Nanobody mutations at the surface of adenosylcobinamide kinase

The starting nanobody covered a surface of adenosylcobinamide kinase from Actinomycetes that combined acidic residues, nonpolar patches and an arginine-bearing loop near the N terminus.

Target sequence: MRTLVLGGIRSGKSRWAEETIADSLTPEQPVRYLASGPATDSDSAASQDWDQRVARHRDRRPGHWSTVETDDITTQLRQVPDTPTLVDDLGTWLTSAMDSHRAWEGGSPPAALQDTIDDMLAAVGEFGSTLVLVSPEVGLTVVPATASGRRFADELGTLNQRMAALCDRVVLVVAGQAVPIKPSRA

Starting nanobody: QVQLVESGGGLVQAGGSLRLSCAASGRTSSINYMGWFRQAPGKEREFVAAINRKGDSTYYADSVKGRFTISRDNAKNTVYLQMNSLKPEDTAVYYCAAARKFYGFGDEEYFDYWGQGTQVTVSS

Co-folded model of the target and the binder:
């Protein structure tokens, strides 16, 4: 079952998504949490042990979940297709993809960006386990005054529509409450 | 909590340069983006520049592109804004800001942590 969770900034969408995937599973089942965006180097794990210990006490995610920081969710979904996975979030993933393809400026976005997006959507469609994807909603906000901001809103809005078509359920989280946009079918 | 402390503001003549610094401290492990906003008197706060944690991706407002350079020193958890070819319209309070998530440009609502601001004044 694939679920797309949309919401604005500080809407509670990530918390709702975490609770939803956990509630759909037995307490012992592992979840892979994909923190999309620029990958951090491994020195944060070794040299910041104090910060990790403090974060562990405040981390709302269960200890048997694994966290993967990556800018390449396509590969992660294909390499481990049978473990329940939570992607947080498509906006930060798209930012990294647009950076890699230098897609912030110029006329039409590069064809290589669309190829990257198409490939990620294909990996989502192929995924063999429970999948929850978090994404910012950008269609209900004031249009940004800068060209780069408008381009991001257009690209993410299009990505969200395409992802919604692949998902069995789509919800919008507002003030921590989920509004069904595409109810799941039996 | 995260604390952000700006420094390097001041008075400079048009055409001159300044370098702003922003030191981050506290629970910085969750911060993936740092950047600068500015607010001129009577105007809304506007995005200036941002940089990711690795320092290999930078983002600029159109009004400063080519004149301003953002960089970072990860050993010091410090971000710099080199401002060249300054104009009177660059006069503003400059705020350092940090975010867990960043969506390709800066709407200030996406930034979780803010500094106190440092004044930059560009005289003609």
């Amino acid at each position: 079952m694939r679920t797309l969770v949309l919401g604005g900034i500080r809407s509670g969408k990530s918390r709702w998504a975490e609770e939803t995937i956990a509630d759909s599973l037995t307490p012992e089942q592992p979840v892979r949490y994909l923190a999309s965006g620029p990958a951090t180097d491994s020195d944060s794990a070794a040299s910041q042990d104090w910060d990790q210990r403090v974060a562990r006490h405040r981390d709302r995610r269960p200890g048997h979940w694994s966290t993967v920081e990556t800018d390449d969710i396509t590969t992660q979904l294909r390499q481990v297709p049978d473990t329940p996975t939570l992607v947080d979030d498509l906006g930060t993933w798209l930012t990294s993809a647009m950076d890699s393809h230098r897609a912030w400026e110029g006329g039409s976005p590069p064809a290589a960006l669309q190829d990257t997006i198409d490939d990620m959507l294909a990996a989502v469609g192929e995924f063999g386990s429970t999948l929850v994807l978090v994404s910012p909603e950008v269609g209900l906000t004031v249009v940004p005054a800068t060209a780069s901001g408008r381009r991001f809103a257009d690209e993410l809005g299009t990505l969200n529509q395409r992802m919604a078509a692949l998902c069995d359920r789509v919800v919008l989280v507002v003030a921590g409450q989920a509004v069904p946009i595409k109810p799941s079918r039996a | 909590q995260v604390q952000l402390v700006e420094s390097g503001g001041g008075l400079v003549q048009a055409g001159g340069s300044l370098r702003l610094s922003c030191a981050a401290s506290g629970r910085t492990s969750s911060i993936n983006y740092m950047g600068w906003f500015r607010q001129a008197p009577g105007k809304e706060r506007e995005f200036v520049a941002a940089i990711n944690r690795k320092g290999d991706s930078t983002y600029y407002a159109d009004s400063v592109k080519g004149r301003f350079t953002i960089s970072r020193d990860n050993a010091k958890n410090t971000v710099y804004l080199q401002m060249n070819s300054l104009k009177p319209e660059d006069t503003a309070v400059y705020y350092c800001a940090a975010a867990r998530k960043f969506y390709g440009f800066g709407d200030e609502e996406y930034f979780d942590y803010w500094g106190q601001g440092t004044q930059v004044t560009v005289s003609s």

Residues are numbered sequentially along each chain, without an antibody numbering scheme. The binder's CDR3 lay across target I9, R10, D88, D89, G91, P136, P144, G149 and F152, while its CDR2 met target D99 and W104. All structures and binding outcomes were computational estimates, and none was measured. Each step mutated the binder and was compared with the baseline, the best design up to that point.

Step 1. Y33M in CDR1 and K101Y in CDR3 were predicted to impair binding greatly. Binder Y33 had made no consistent contact, whereas K101 had formed salt bridges with target D88 and D89, which neutral tyrosine cannot do. The variant could not be placed reliably, and the starting design remained the baseline.

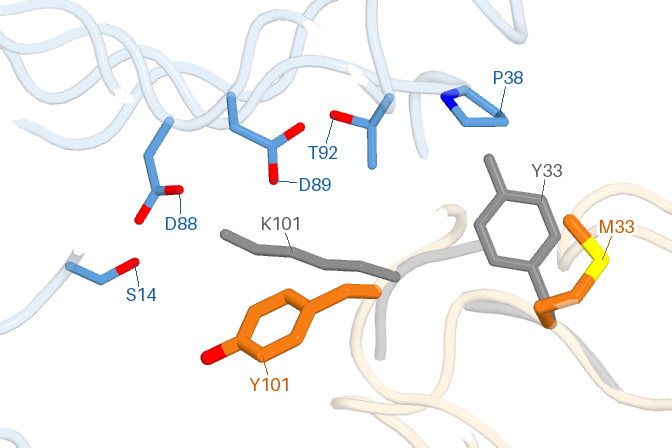
K101Y and Y33M laid onto the earlier pose near target P38, D88 and D89, with old side chains gray, new ones orange and target residues blue. In every panel, a dashed line is a polar contact in that particular model; the description keeps to bonds found in a majority of the models.

Step 2. With S29G and Y33F, both in CDR1, the nanobody was expected to be a weaker binder. Neither original residue had touched the target consistently, and the variant's placement was uncertain, so contacts did not explain the result. Both mutations were dropped.

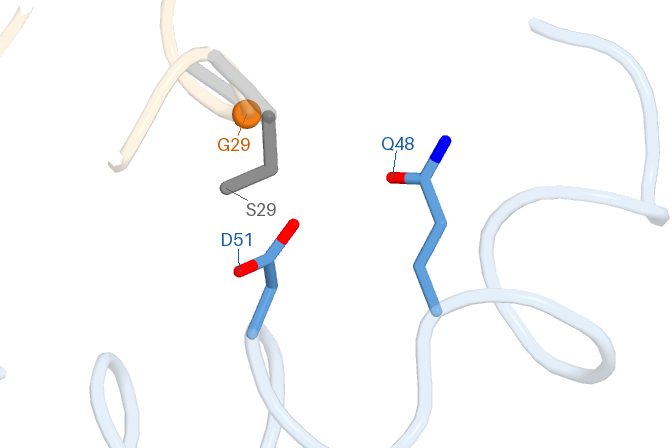
S29G laid onto the earlier pose near target Q48 and D51.

Step 3. G104P and F105L in CDR3 were predicted to improve binding. The binder's glycine had only grazed target W104; proline rested against T95, W104 and F152 and made a backbone-to-backbone hydrogen bond with G149. Binder L105 kept the contacts with target G149 and F152 but lost P144. Proline may have added nonpolar surface and stiffened the loop, although its share was not isolated. This variant became the baseline.

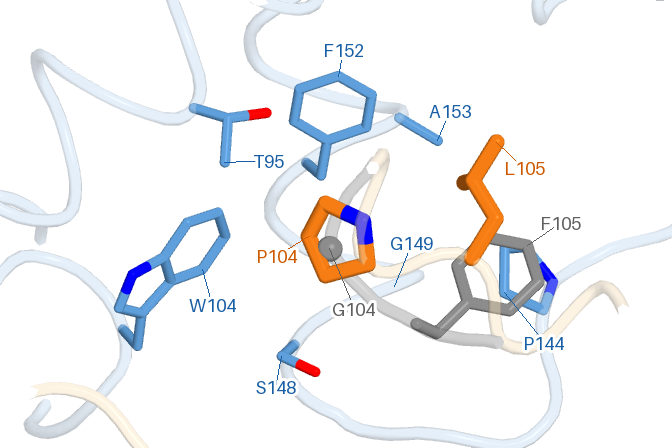
F105L and G104P, with the old binder laid onto the new pose, near target T95, W104, G149 and F152.

Step 4. The CDR3 pair Y103F and E109L gave what was expected to be a weaker binder. Binder Y103 had hydrogen-bonded to target D89 and lain against G91, T92, P136 and F152. In a shifted pose, phenylalanine held none of these contacts, and binder F102 met P136 and F152 instead. Binder L109 retained contact with target I9 and gained a backbone hydrogen bond to R10. The baseline was kept.

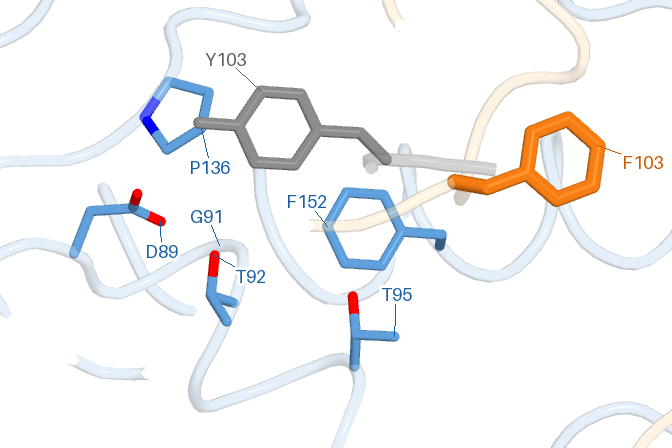
Y103F near target D89, G91, T92, P136 and F152.

Step 5. K101Y with Y103G was predicted to impair binding severely, and was discarded. It removed the binder's lysine from target D88 and D89 and the entire side chain facing G91, T92 and F152. No dependable pose emerged to show which loss mattered more.

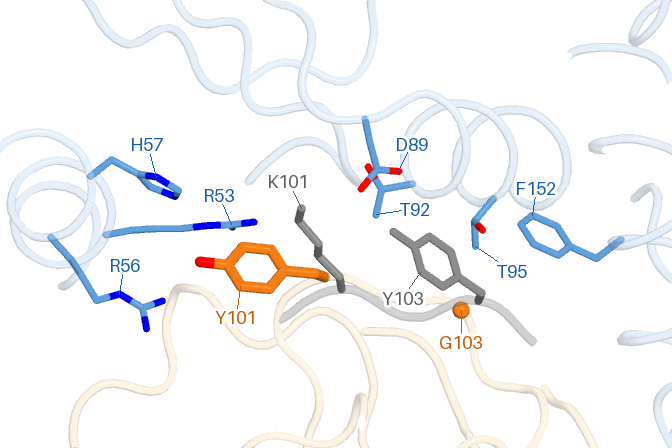
K101Y and Y103G laid onto the earlier pose near target D89, T92 and F152.

Step 6. K101W and Y110V in CDR3 were expected to make a much weaker binder. A bulky, neutral ring replaced the lysine beside target D88, D89 and T92, and valine replaced the tyrosine touching target I9. The new contacts could not be established, and the baseline stood.

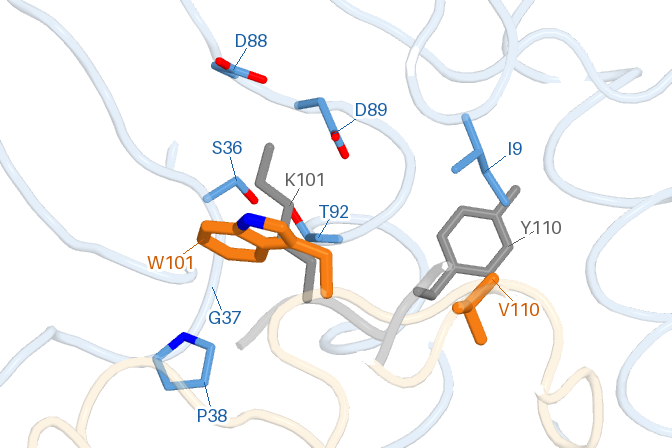
K101W and Y110V near target I9, D88, D89 and T92.

Step 7. Combining Y103F with P104N was predicted to impair binding strongly. The binder lost its hydroxyl partner for target D89, and a polar amide replaced the proline against target W104 and F152. With no trustworthy pose, the cause remained unresolved, and neither mutation was retained.

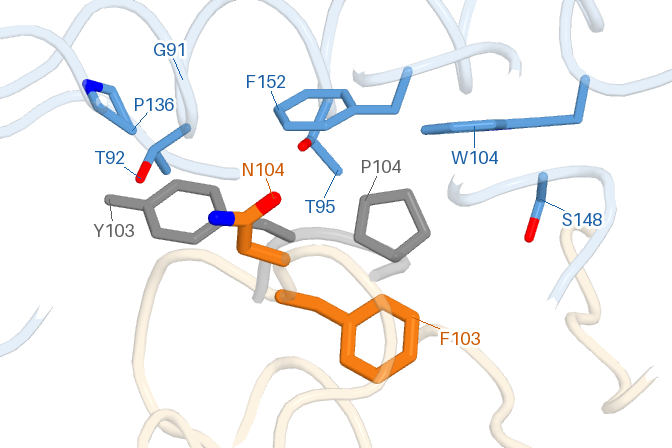
Y103F and P104N near target T92, W104, P136 and F152.

Step 8. The variant carrying Y33L and Y103W was expected to be a far weaker binder and was set aside. Binder Y33 had only brushed target P38, T95 and D99. Tryptophan may have been too large for the space by target G91, T92 and P136, but the pose was too uncertain to tell.

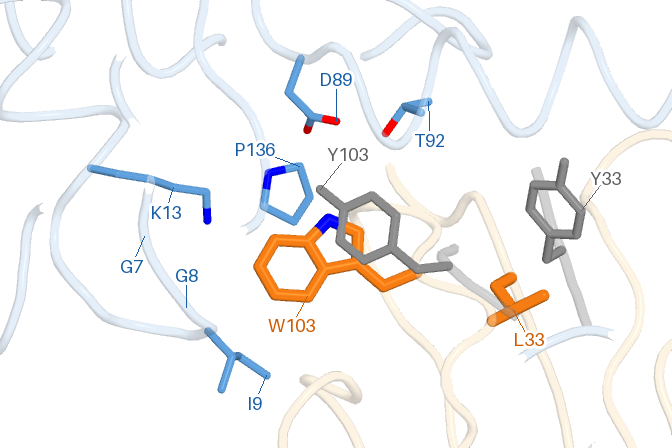
Y103W and Y33L near target I9, D89, T92 and P136.

Step 9. K101S and P104G were predicted to impair binding. The binder's serine exchanged the salt bridges with target D88 and D89 for a hydrogen bond to T92. Glycine kept the backbone bond with target G149 and added others to T146 and S148, but lost the packing against T95, W104 and F152. The new bonds apparently did not compensate, and the baseline was unchanged.

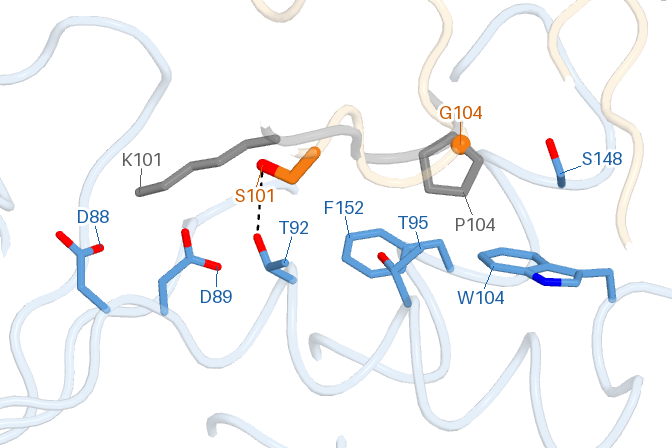
P104G and K101S near target D88, D89, T92, W104 and F152.

Step 10. With Y103T and Y110L, the nanobody was expected to be a stronger binder. Binder T103 still touched target G91, T92 and F152 but no longer D89 or P136, while L110 left target I9 and only skimmed T92. The pose shifted, and salt bridges were lost from binder K101 to target D88 and D89 and from binder K65 to target E105. In exchange, framework D62 touched target A145 and formed a backbone hydrogen bond with it, and binder R100 bonded to the backbone of target S36. The smaller side chains may have allowed this new seating, which became the baseline.

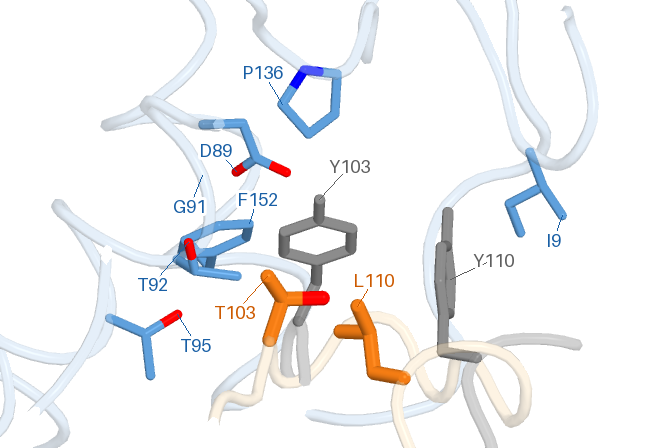
Y103T and Y110L near target I9, G91, T92 and F152.

Step 11. S57R in CDR2 and R100N in CDR3 were predicted to impair binding. Binder R57 turned a hydrogen bond with target D99 into a salt bridge. The shorter, neutral N100, however, lost the salt bridge with target E69 and the bond to the S36 backbone. Binder Y59 also lost its hydrogen bond to target W104, and binder E109 its salt bridge with target R10. These losses plausibly outweighed the gain, and the pair was dropped.

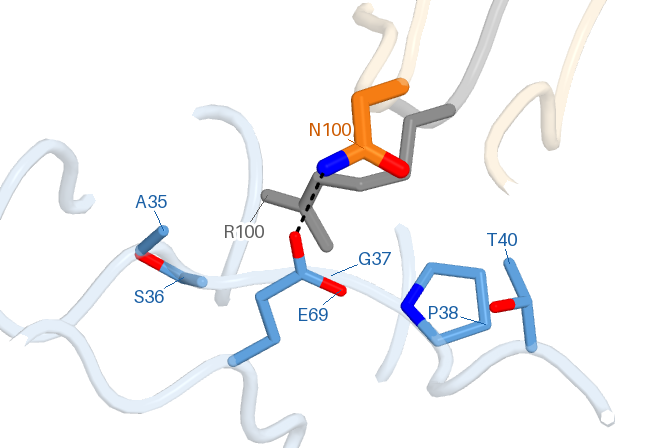
R100N near target S36, T40 and E69.

Step 12. R27K in CDR1 and Y59R in CDR2 were expected to yield a much weaker binder. Binder R27 had engaged target S47, W50 and D51, whereas lysine, despite its matching charge, only grazed D49 and R53. Binder R59 formed a salt bridge with target D99 and still touched W104, but without tyrosine's hydrogen bond to that residue. The pose moved, breaking the contacts with target A145 and S36. The baseline was retained.

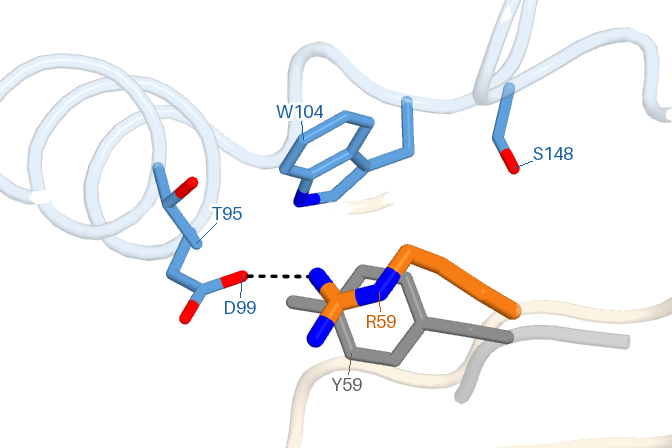
Y59R near target D99, W104 and S148.

Step 13. T103Y with P104Y was predicted to impair binding greatly. Binder Y103 recovered its hydrogen bond to target D89 as the pose shifted and K101 regained its salt bridges. Binder Y104 touched target W104 and S148 but lost G149 and F152, and hydrogen bonds from binder Y33, Y59 and D62 disappeared. The large rings may have displaced the binder. Restoring the acidic contacts was evidently not enough, and the variant was discarded.

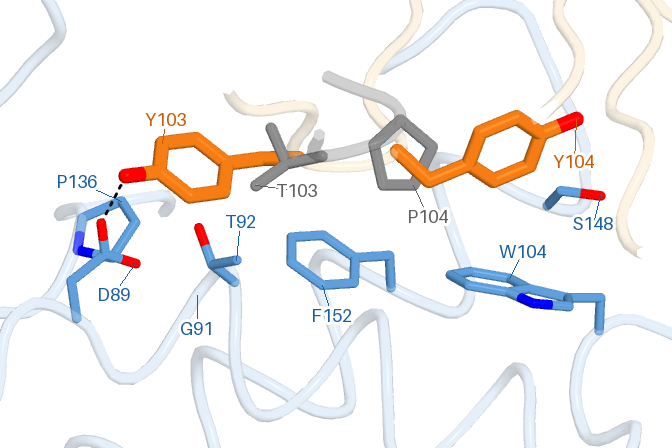
P104Y and T103Y near target D89, W104, S148 and F152.

Step 14. P104L and D107I in CDR3 were expected to make a far weaker binder. Proline had fitted against target W104, S148, G149 and F152, and aspartate had touched target I9. Although both replacements were nonpolar, no reliable placement resulted, perhaps because leucine lacks proline's backbone constraint. Neither was carried forward.

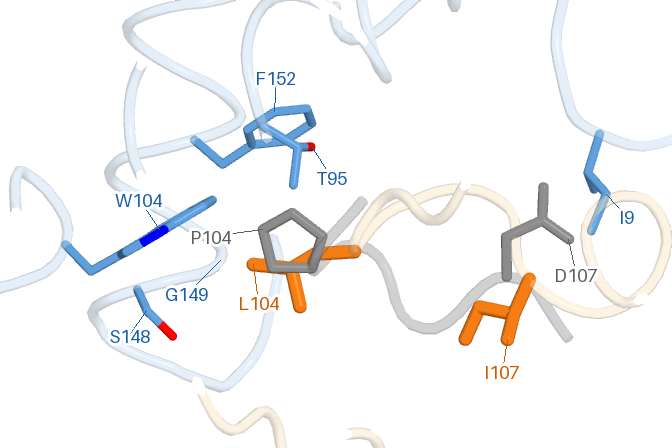
P104L and D107I near target I9, W104, G149 and F152.

Step 15. S57N and the CDR3 mutation F102L were predicted to impair binding. Binder N57 bonded to the backbone of target D99, replacing serine's hydrogen bond to that residue, and touched target W104. Binder L102 preserved the backbone bond to target T95, but R100 lost its bond to target S36. These modest changes offered only a partial explanation, and the baseline held.

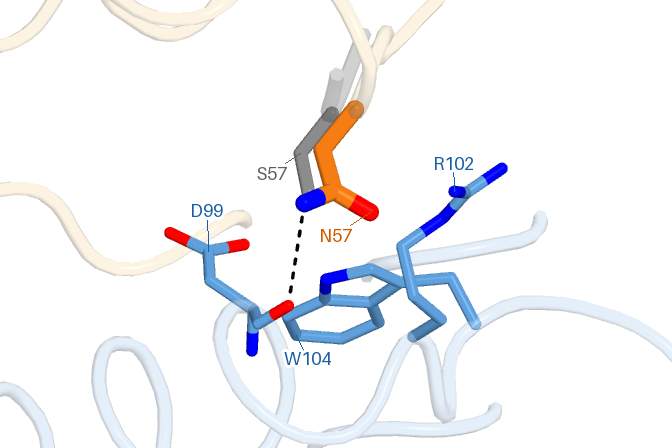
S57N near target D99, R102 and W104.

Step 16. With S29F and K101E, the nanobody was expected to be a much weaker binder. Binder S29 had lightly touched target T40, D41 and S42, and K101 had rested against target T92. Glutamate may have been repelled by nearby target D88 and D89, though no credible pose was available to support this. Both mutations were dropped.

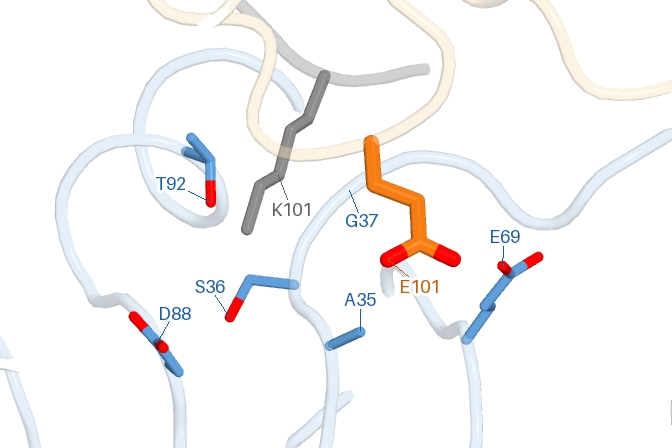
K101E laid onto the earlier pose near target E69, D88 and T92.

Step 17. D107N and L110I were predicted to improve binding, and both were kept. Binder N107 touched target I9 as aspartate had, and I110, like leucine, only skimmed target T92. Removing a charge beside nonpolar I9 may have helped, but the unchanged contacts did not explain the gain.

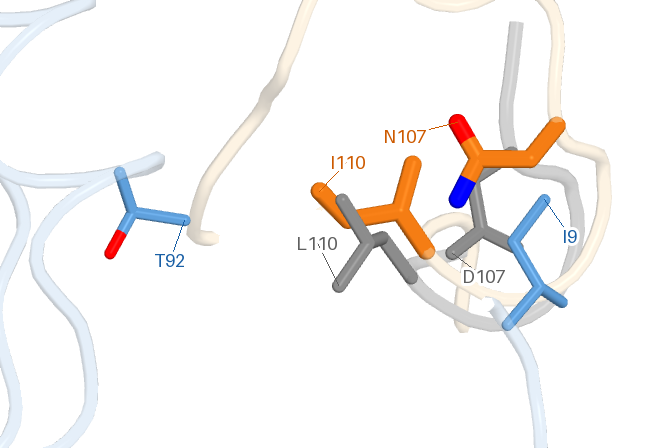
D107N and L110I near target I9 and T92.

The step 17 design was the best overall and was expected to be a much stronger binder than the start, with a moderately confident modelled interface. Its net mutations, all in CDR3, were Y103T, G104P, F105L, D107N and Y110I.

Final nanobody: QVQLVESGGGLVQAGGSLRLSCAASGRTSSINYMGWFRQAPGKEREFVAAINRKGDSTYYADSVKGRFTISRDNAKNTVYLQMNSLKPEDTAVYYCAAARKFTPLGNEEIFDYWGQGTQVTVSS

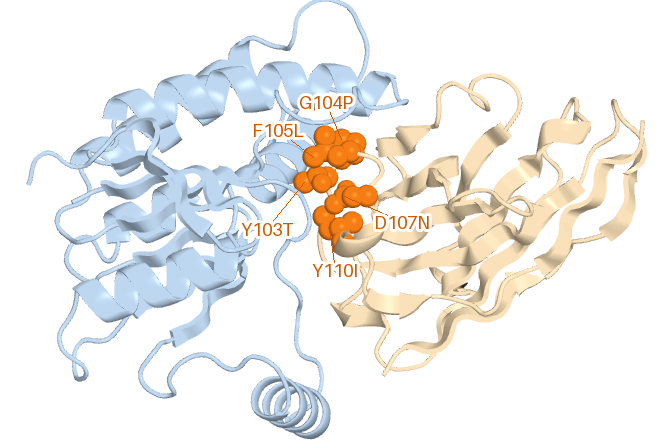
The final complex, with the target pale blue, the binder pale orange and side chains that differ from the start as orange spheres.

For this target, the predictions favored compact CDR3 side chains around target F152: binder T103 by target G91 and T92, proline at binder 104 by target W104 and G149, and L105 by target V138. Neutral N107 beside target I9 and an aliphatic residue at binder 110 accompanied them. Around this core, the favored design used binder Y33, S57 and Y59 to hydrogen-bond with target D99, R27 to engage target S47, W50 and D51, and R100 to reach the backbone of target S36 and P38. Binder D56, D62 and E109 supplied negative charges for target R102, R150 and R10, respectively.

The predictions disfavored variants that replaced binder P104, introduced bulky rings at 103, or exchanged K101, even though that lysine's original salt bridges were dispensable. Variants adding arginine opposite target D99 also fared worse. Because every step paired mutations, these preferences for individual positions remained inferences.